The target is a PemK/MazF family toxin from a type II toxin-antitoxin system of Pseudomonadota. Its binding site combines a helical face with neighbouring strands and loops, and the binder is an antibody Fv. All structures and binding effects described here are inferred by computation, and none has been observed experimentally.

Target sequence: MKRGEVYRYNYLWGHEAERGEESGRKIRRVCLMMEVNGWLYLFPISSRVPRPAEPGTERIYEIIPETERRRVGLGADKTSHLVLDDYNRVRPDELYDFESTTPVGTFSSRFLEKVARRFLEAMRERRPIAGLSRR

Starting Fv: VH: EVQLQQSGAELVKAGASVKLSCPASGLDATNNSAHWVKQRPEQGLEWIGRILLGSGNTKFDPKFQGKATITADTSSNTAYLQLSSLTSEDTAVYYCAREDGTGLEYWGQGTTLTVSS VL: DIQMTQSSSSFSVSLGDRVTITCKATEDLVIFLAWYQQKPGSAPRLLISGAELRETGVPSRFSGSGSGKDYTLSITSLQTEDVATYYCQQDFDVPKTFGGGTKLEIK

The predicted pose of the binder on its target:
């Protein structure tokens, strides 16, 4: 598994976990963007960005350009977002929620740079980020 | 306060084995990775490998496969480096380091290994 | 394996100088590069991760930049305590290789 790779994964959102849900509602594409302390950090791709819990607050995400959507098997005419303020992290030897460990595609290094810098900046600014440890 | 207190200097005969230890305090024993780094004065820093604490999963630089073994004991928050079939090329300072965030933030003081004929 | 090259093994510098240390990788690291400072007899100290993020307690005169294969560590207004050897390390893939180091020496 390498950074920038996109996988089909049973993603659990922070707000779903807060309601007591223990598994994601569906398989969705996720980007493996970072490895920190031996954890693989998975960021969800969504056609919609979940609404913030508080009105007037902003979610952190990047719109995925058409050329990048093609790299990871997303429709050319559909807007897709890489969400950066919600993640699931997994151990590299506990990949139970992956549909397959074969990536469906890989983002370019240029796009990965943009989103990784934005996530790291959000962490440094102490922006609200929902993180879950998965098995 | 994070502290990595490496085991003391070793003088070991060529052909033997040695096991270096690196207990840590102030860090999570199960959500952390431990790295080992070799330094000879003229060769700079060489990454040997790392272990994921908790799972015991390891990765190595290919040139240390067969030479180095990395293990850990999560109950004591300790990483170990074992070096086998020692030669003069193994004479170096060996550092342990712990990743926190996106780099090796915490380092032990180093253990000097001297391999004698 | 990704090789890391620091083109200068040493610089002669004066206090107050602006110093630039370069690091080149054989493969695209995106931004996954770290910089370390090491003084004689001491362990390395992490200065910068993610190409540009200063660690807590690192003076603002240190800055990192770069992406892809080319990275730079800059020190403005060099201080006596900045005399050390500086290493880059790629954090993109295993093995997590270091550069050869760049030693700063006072003129």
């Amino acid at each position: 598994m390498k950074r920038g790779e996109v996988y089909r994964y049973n993603y659990l959102w922070g707000h779903e976990a807060e309601r007591g849900e223990e598994s994601g509602r569906k398989i969705r594409r996720v980007c493996l963007m970072m490895e920190v302390n031996g954890w693989l950090y998975l960021f969800p791709i969504s056609s919609r960005v979940p609404r913030p819990a508080e009105p007037g607050t902003e979610r952190i995400y990047e719109i995925i350009p058409e050329t990048e959507r093609r790299r990871v098997g997303l429709g050319a005419d559909k807007t897709s977002h890489l969400v950066l303020d919600d993640y699931n992290r997994v151990r590299p030897d506990e990949l139970y929620d992956f549909e397959s460990t074969t990536p469906v595609g890989t983002f370019s290094s240029r796009f990965l740079e943009k989103v990784a810098r934005r996530f790291l900046e959000a962490m440094r600014e102490r922006r609200p980020i929902a993180g879950l440890s998965r098995r | 306060e994070v502290q990595l207190q490496q085991s003391g200097a070793e003088l070991v005969k060529a052909g033997a084995s040695v096991k270096l230890s690196c207990p840590a305090s102030g860090l999570d024993a199960t959500n952390n990775s431990a790295h080992w780094v070799k330094q000879r004065p003229e060769q700079g820093l060489e990454w040997i490998g790392r272990i994921l604490l908790g799972s015991g999963n390891t990765k190595f630089d290919p040139k240390f496969q067969g030479k180095a073994t990395i293990t850990a004991d999560t109950s004591s928050n300790t990483a170990y480096l074992q070096l086998s079939s020692l030669t003069s090329e193994d004479t170096a300072v060996y550092y342990c380091a712990r990743e926190d965030g996106t780099g090796l933030e915490y380092w032990g003081q180093g253990t000097t290994l001297t391999v004698s004929s | 394996d990704i090789q890391m090259t620091q083109s200068s093994s040493s610089f002669s510098v004066s206090l107050g100088d602006r110093v630039t240390i370069t690091c080149k990788a054989t493969e695209d690291l995106v931004i996954f590069l770290a910089w370390y400072q090491q003084k004689p007899g001491s362990a390395p100290r992490l200065l910068i991760s993610g190409a540009e993020l200063r660690e807590t307690g690192v003076p603002s005169r240190f800055s990192g930049s770069g992406s892809g294969k080319d990275y730079t560590l800059s020190i403005t207004s060099l201080q006596t305590e900045d005399v050390a050897t500086y290493y880059c390390q790629q954090d993109f893939d295993v093995p997590k290789t270091f550069g050869g180091g760049t030693k700063l020496e006072i003129k």

Numbering is sequential along each chain, with no antibody scheme applied. Initially, VH meets the target's Asn37 to Trp39 and Arg91 to Asp93, while VL covers Arg3 and the helical face from Ser109 to Arg124. Each variant is compared with the parent sequence, meaning the best design up to that point.

## Variant 1: VH Glu99

Changing VH Glu99 to Ser, in CDR-H3, is predicted to impair binding severely. In the parent, the glutamate packs against the target's Asn37 and makes a backbone hydrogen bond with it. With serine, the Fv has no reliable placement on the target. Serine still offers a backbone, so the length or charge of the glutamate side chain probably matters.

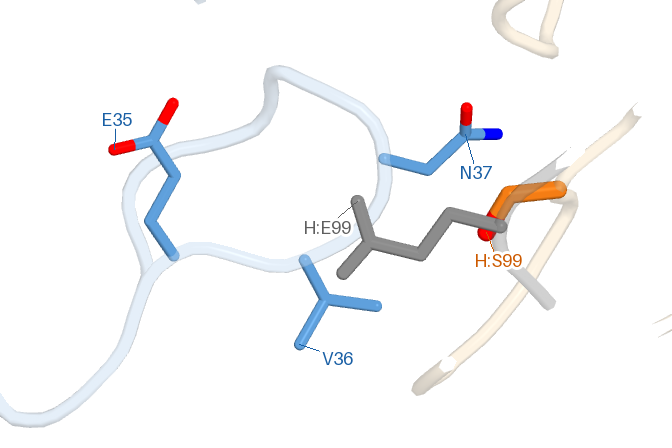
VH Glu99 to Ser beside the target's Glu35, Val36 and Asn37, with the old side chain gray, the new one orange and target residues blue. These views use one predicted model apiece and draw its polar contacts as dashes; the discussion ignores those that don't recur across predictions.

## Variant 2: VL Phe32

With VL Phe32 to Lys, in CDR-L1, computed binding goes down sharply. The phenylalanine lies against the target's Arg3, and an aromatic ring is a good partner for arginine. Lysine removes the ring and brings a like charge, which may be why no dependable complex emerges. The mutation is dropped.

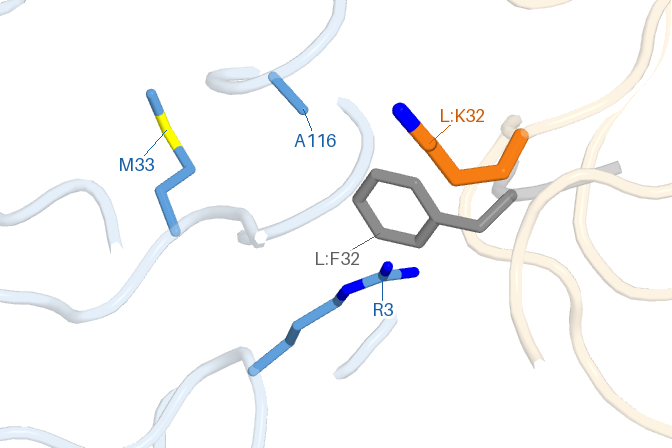
VL Phe32 to Lys with the target's Arg3, Met33 and Ala116.

## Variant 3: VH Asn31

The modelled interaction gets weaker when VH Asn31 is changed to Thr. This CDR-H1 residue trades packing on the target's Trp39 for a backbone hydrogen bond to Asn37, and VL Asp93 gains a salt bridge to the target's Lys2. Branched threonine may fit this spot poorly, but the contacts alone do not settle the cause. The parent stays.

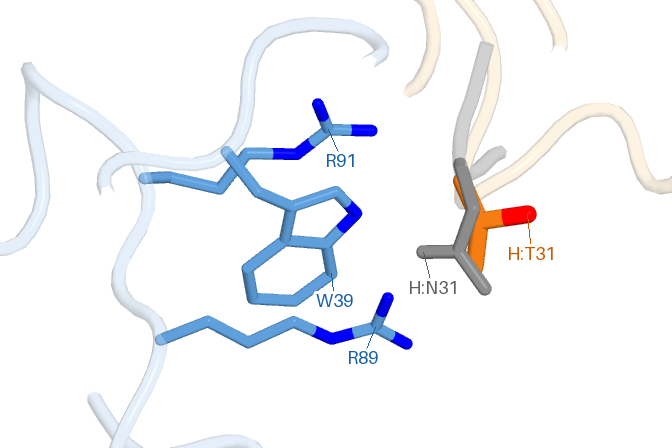
VH Asn31 to Thr near the target's Trp39, Arg89 and Arg91.

## Variant 4: VH Ser33 and VL Asp28, Ile31, Leu53

Combining VH Ser33 to Asn, VL Asp28 to Asn, VL Ile31 to Thr and VL Leu53 to Ser is expected to reduce affinity greatly. In the parent, VH Ser33 only grazes the target's Asn37 and Gly38, and VL Asp28 hydrogen-bonds to Ser109. VL Ile31 rests on Glu113, Ala116 and Arg117, and VL Leu53 on Leu120 and Arg124.

The variant has no well-defined binding mode. Stripping two hydrophobic side chains from the helical face is a plausible cause, though the four mutations cannot be separated.

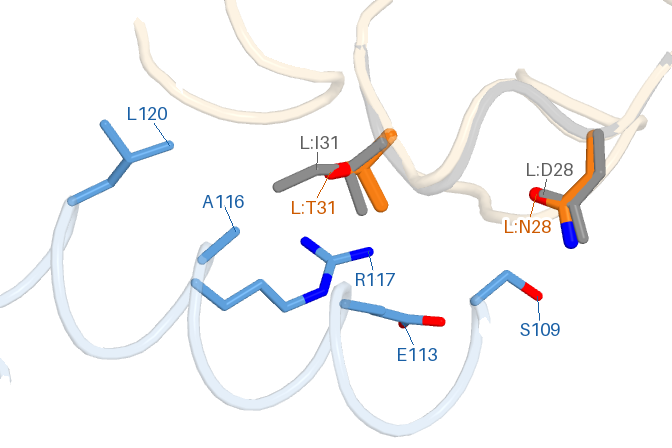
VL Ile31 to Thr and Asp28 to Asn, laid onto the parent's pose, with the target's Ser109, Glu113, Ala116 and Arg117.

## Variant 5: VH Asn32

VH Asn32 to Tyr brings a steep fall in computed binding. The asparagine makes only glancing contact with the target's Asn37, yet replacing it leaves the Fv's position uncertain. A large ring may crowd the target loop or reshape CDR-H1. A residue with little direct contact can still be hard to replace.

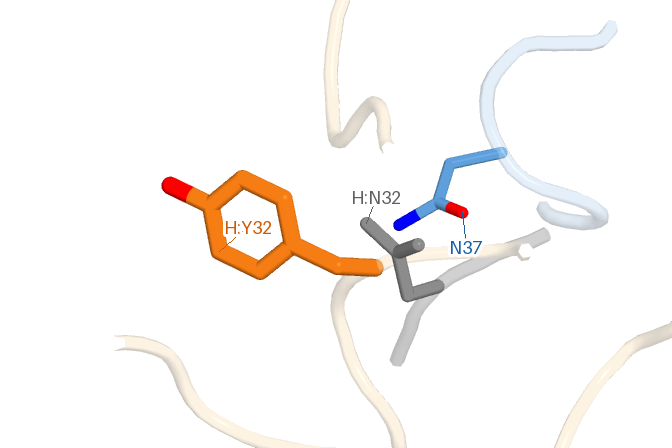
VH Asn32 to Tyr next to the target's Asn37.

## Variant 6: VH Thr30

Predicted binding is essentially unchanged by VH Thr30 to Asp. Threonine makes a backbone hydrogen bond to the target's Arg91. Aspartate makes one to Trp39 instead, and it packs and forms a salt bridge with Arg89. Meanwhile, VH Asn31 loses its packing on Trp39 and VH Glu99 its backbone bond to Asn37. Gains and losses seem to cancel, and the parent is retained.

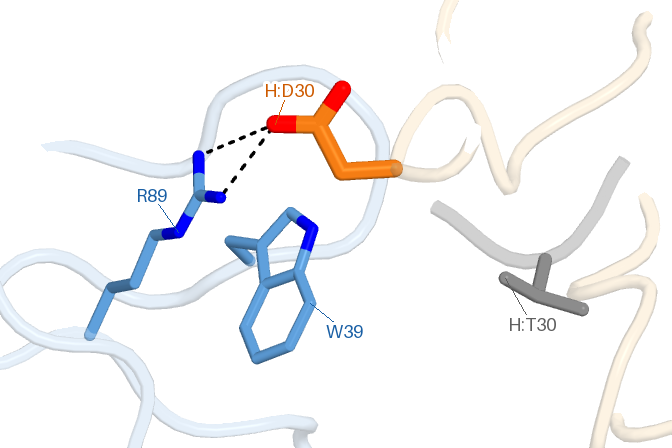
VH Thr30 to Asp with the target's Trp39 and Arg89, the parent laid onto the new pose.

## Variant 7: VL Val30, Ile31, Phe32, Phe92

Together, VL Val30 to Lys, Ile31 to Trp, Phe32 to Tyr and Phe92 to Tyr make the modelled interaction much weaker. In the parent, VL Val30 packs on the target's Ser109, Leu112 and Glu113, with VL Ile31 alongside. VL Phe32 packs on Arg3, and VL Phe92 forms a backbone hydrogen bond with it.

No trustworthy arrangement is found for the variant. Added charge and bulk may disrupt a close fit against the helix, but no single mutation can be blamed.

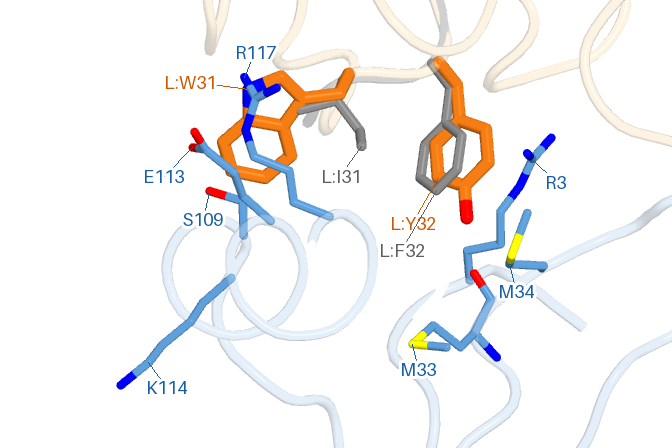
VL Ile31 to Trp and Phe32 to Tyr, laid onto the parent's pose, with the target's Arg3, Met34, Glu113 and Arg117.

## Variant 8: VH Ser33

Mutating VH Ser33 to Lys is predicted to impair binding heavily. The small serine sits at the edge of contact with the target's Asn37 and Gly38, whereas the lysine variant cannot be placed with confidence. Space here is probably tight, which would also fit the result for the variant carrying asparagine at this position.

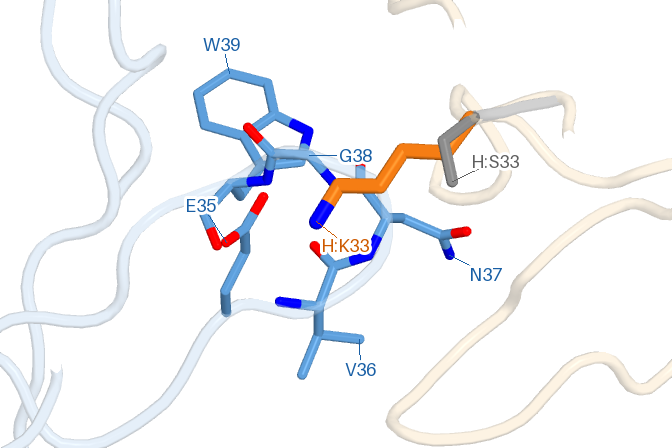
VH Ser33 to Lys, laid onto the parent's pose, beside the target's Glu35 through Trp39.

## Variant 9: VH Gly54

VH Gly54 to Tyr, in CDR-H2, is expected to enhance affinity. Glycine has no consistent target contact, while tyrosine packs on the target's Arg91. VL Arg54 also gains a backbone hydrogen bond to Arg124, although VH Leu52 loses its packing on Pro92. Giving Arg91 a side-chain partner likely helps, and this variant becomes the parent sequence.

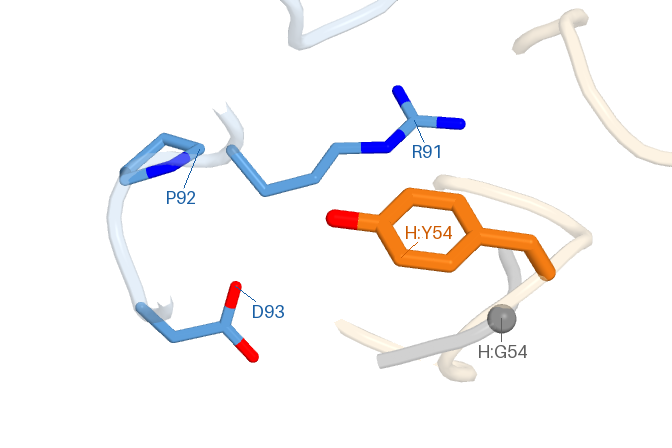
VH Gly54 to Tyr with the target's Arg91, Pro92 and Asp93.

## Variant 10: VH Gly101

Computed binding goes up with VH Gly101 to Ser, in CDR-H3. Both residues merely brush the target's Val36. Elsewhere, VH Asn31 loses a backbone hydrogen bond to Asn37 and VH Arg50 a salt bridge to Glu35, so the contacts do not explain the gain. Serine might restrict the loop's flexibility, but that is conjecture. The mutation is carried forward.

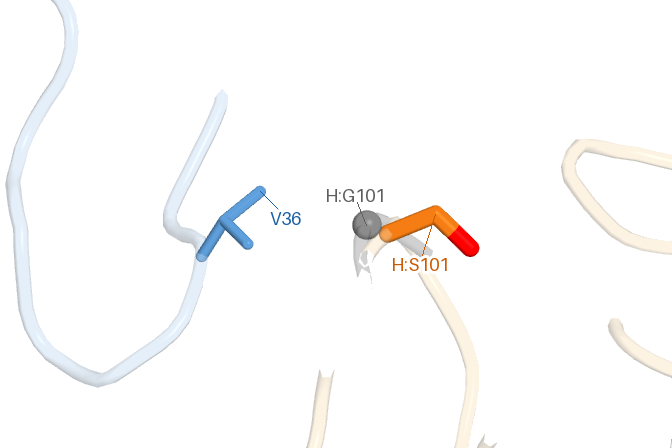
VH Gly101 to Ser near the target's Val36.

## Variant 11: VL Val30

VL Val30 to Ile leaves the modelled interaction about as strong as before. Either side chain packs on the target's Leu112 and Glu113, while VH Ser33 loses some packing on Asn37 in the variant. The extra carbon seems tolerated but finds no new partner, so valine stays.

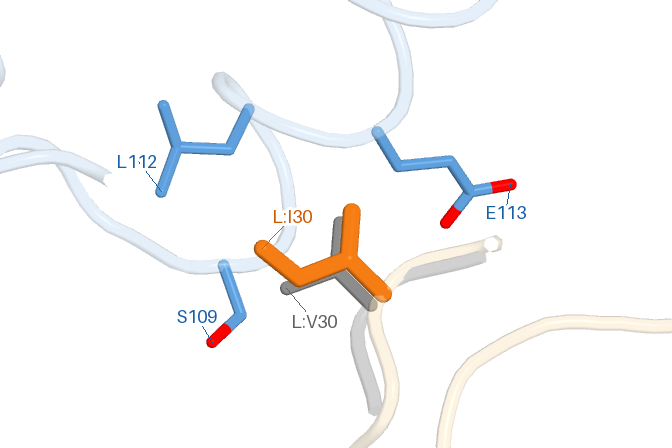
VL Val30 to Ile against the target's Ser109, Leu112 and Glu113.

## Variant 12: VH Thr30, Asn31, Tyr54 and VL Glu52

The set of VH Thr30 to Glu, VH Asn31 to Glu, VH Tyr54 to Asp and VL Glu52 to Phe is predicted to improve binding.

In VH, Glu30 gives up threonine's backbone bond to the target's Arg91 and makes little contact. Glu31 exchanges hydrogen bonding and packing with Trp39 for a salt bridge to Arg89. Asp54 forms a salt bridge with Arg91, replacing tyrosine's packing there and its hydrogen bond to Asp93. VH Asn57 now packs on and hydrogen-bonds to Asp93, and VH Leu52 regains Pro92.

In VL, Glu52 of the parent pairs with the target's Arg117 but sits near the like-charged Glu121. Phenylalanine packs on both and on Leu120, while VL Arg54 loses its bond to Arg124. Better charge matching and broader helix coverage are reasonable explanations, though neither is isolated. All four mutations enter the parent sequence.

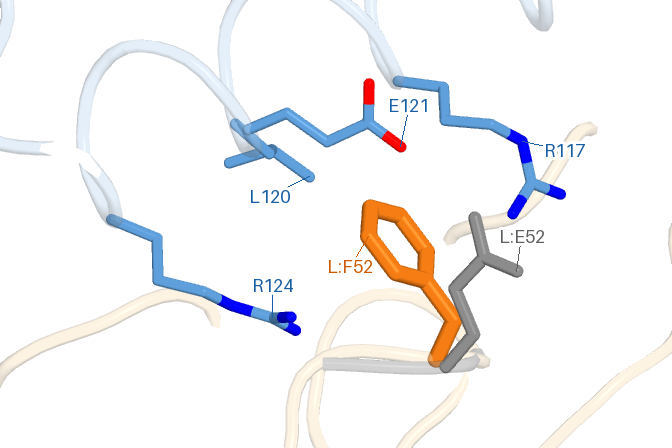
VL Glu52 to Phe with the target's Arg117, Leu120, Glu121 and Arg124.

## Variant 13: VH Glu31, Asn57 and VL Leu53, Phe92

With VH Glu31 to Gln, VH Asn57 to Tyr, VL Leu53 to Ser and VL Phe92 to Gln, computed binding goes down a long way.

Neutral VH Gln31 loses the salt bridge to the target's Arg89 and scarcely reaches Asn37. VH Tyr57 packs on Pro92 and Asp93 without asparagine's hydrogen bond. VL Ser53 hydrogen-bonds to Arg124 but forfeits leucine's packing on it and Leu120. VL Gln92 preserves the contacts with Arg3.

VH Glu30 picks up Arg89 and a backbone bond to Asn37, and VH Arg50 pairs with Glu35, but VH Asn32 and Ser33 lose their hydrogen bonds to Asn37. That disruption and the reduced helix packing may outweigh the gains. The parent is kept.

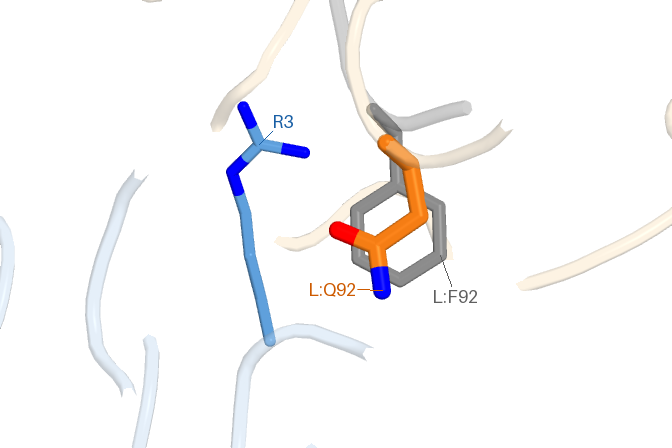
VL Phe92 to Gln beside the target's Arg3.

## Variant 14: VL Asp28, Ile31, Leu53, Asp91

Changing VL Asp28 to Gly, Ile31 to Leu, Leu53 to Lys and Asp91 to Ser is expected to reduce affinity. VL Gly28 loses the hydrogen bond to the target's Ser109, and VL Lys53 has no stable contact where leucine covered Leu120 and Arg124. VL Leu31 keeps Glu113 and Arg117 but swaps Ala116 for Leu120. VL Ser91 retains the backbone bond to Arg3.

VL Phe52 also loses Arg117 and VL Ser67 loses Glu113, offset by a backbone bond from VL Gly68 to Glu113 and a salt bridge from VH Arg50 to Glu35. A looser hold on the helix is the likely problem, and these mutations are discarded.

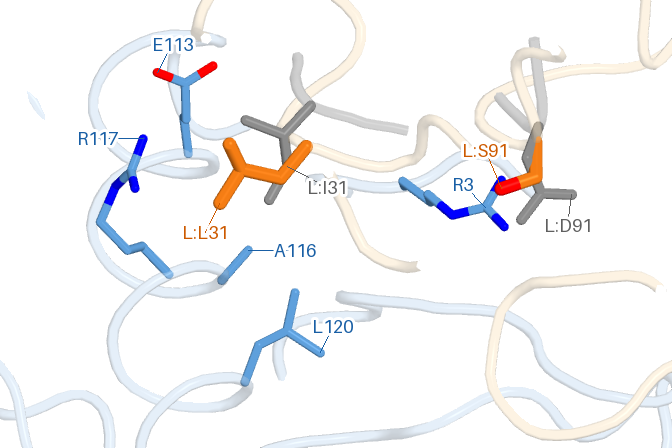
VL Ile31 to Leu and Asp91 to Ser with the target's Arg3, Glu113, Ala116, Arg117 and Leu120.

## The resulting design

Variant 12 is the best overall, with a confidently modelled interface and much stronger predicted binding than the starting Fv. It carries VH Thr30 to Glu, Asn31 to Glu, Gly54 to Asp and Gly101 to Ser, plus VL Glu52 to Phe.

Final Fv: VH: EVQLQQSGAELVKAGASVKLSCPASGLDAEENSAHWVKQRPEQGLEWIGRILLDSGNTKFDPKFQGKATITADTSSNTAYLQLSSLTSEDTAVYYCAREDSTGLEYWGQGTTLTVSS VL: DIQMTQSSSSFSVSLGDRVTITCKATEDLVIFLAWYQQKPGSAPRLLISGAFLRETGVPSRFSGSGSGKDYTLSITSLQTEDVATYYCQQDFDVPKTFGGGTKLEIK

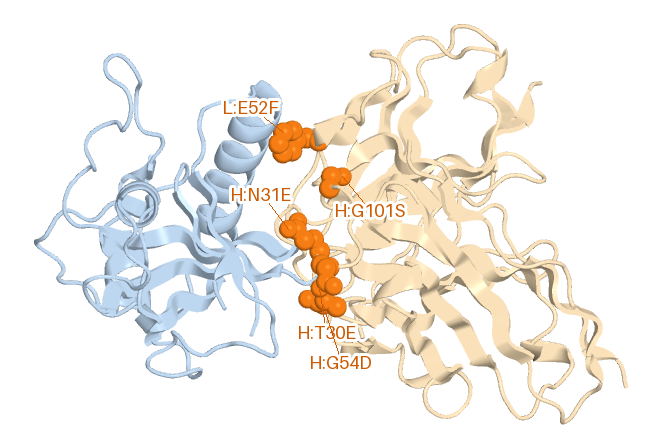
The final complex, with the target pale blue, the Fv pale orange and side chains that differ from the start as orange spheres.

## What this target wants

On the helical face, the predictions favor hydrophobic packing from VL Val30 (or isoleucine), Ile31, Phe52 and Leu53, edged by hydrogen bonds from VL Asp28 and Ser67. Every variant with a polar replacement at VL 53 is predicted to bind worse, though always alongside other mutations. At the target's Arg3, they favor keeping the ring of VL Phe32 and the backbone bonds of VL 91 and 92.

Around the target's Asn37, they favor VH Glu99 and the compact polar pair VH Asn32 and Ser33, with serine at nearby VH 101. The best design meets Arg89 and Arg91 with acidic residues at VH 31 and 54, and Asp93 with VH Asn57. Tyrosine at VH 54 is also preferred to glycine. The clearest changes to avoid are shortening VH Glu99 to serine, adding bulk at VH 32 or 33, and placing lysine at VL 32 beside the target's Arg3.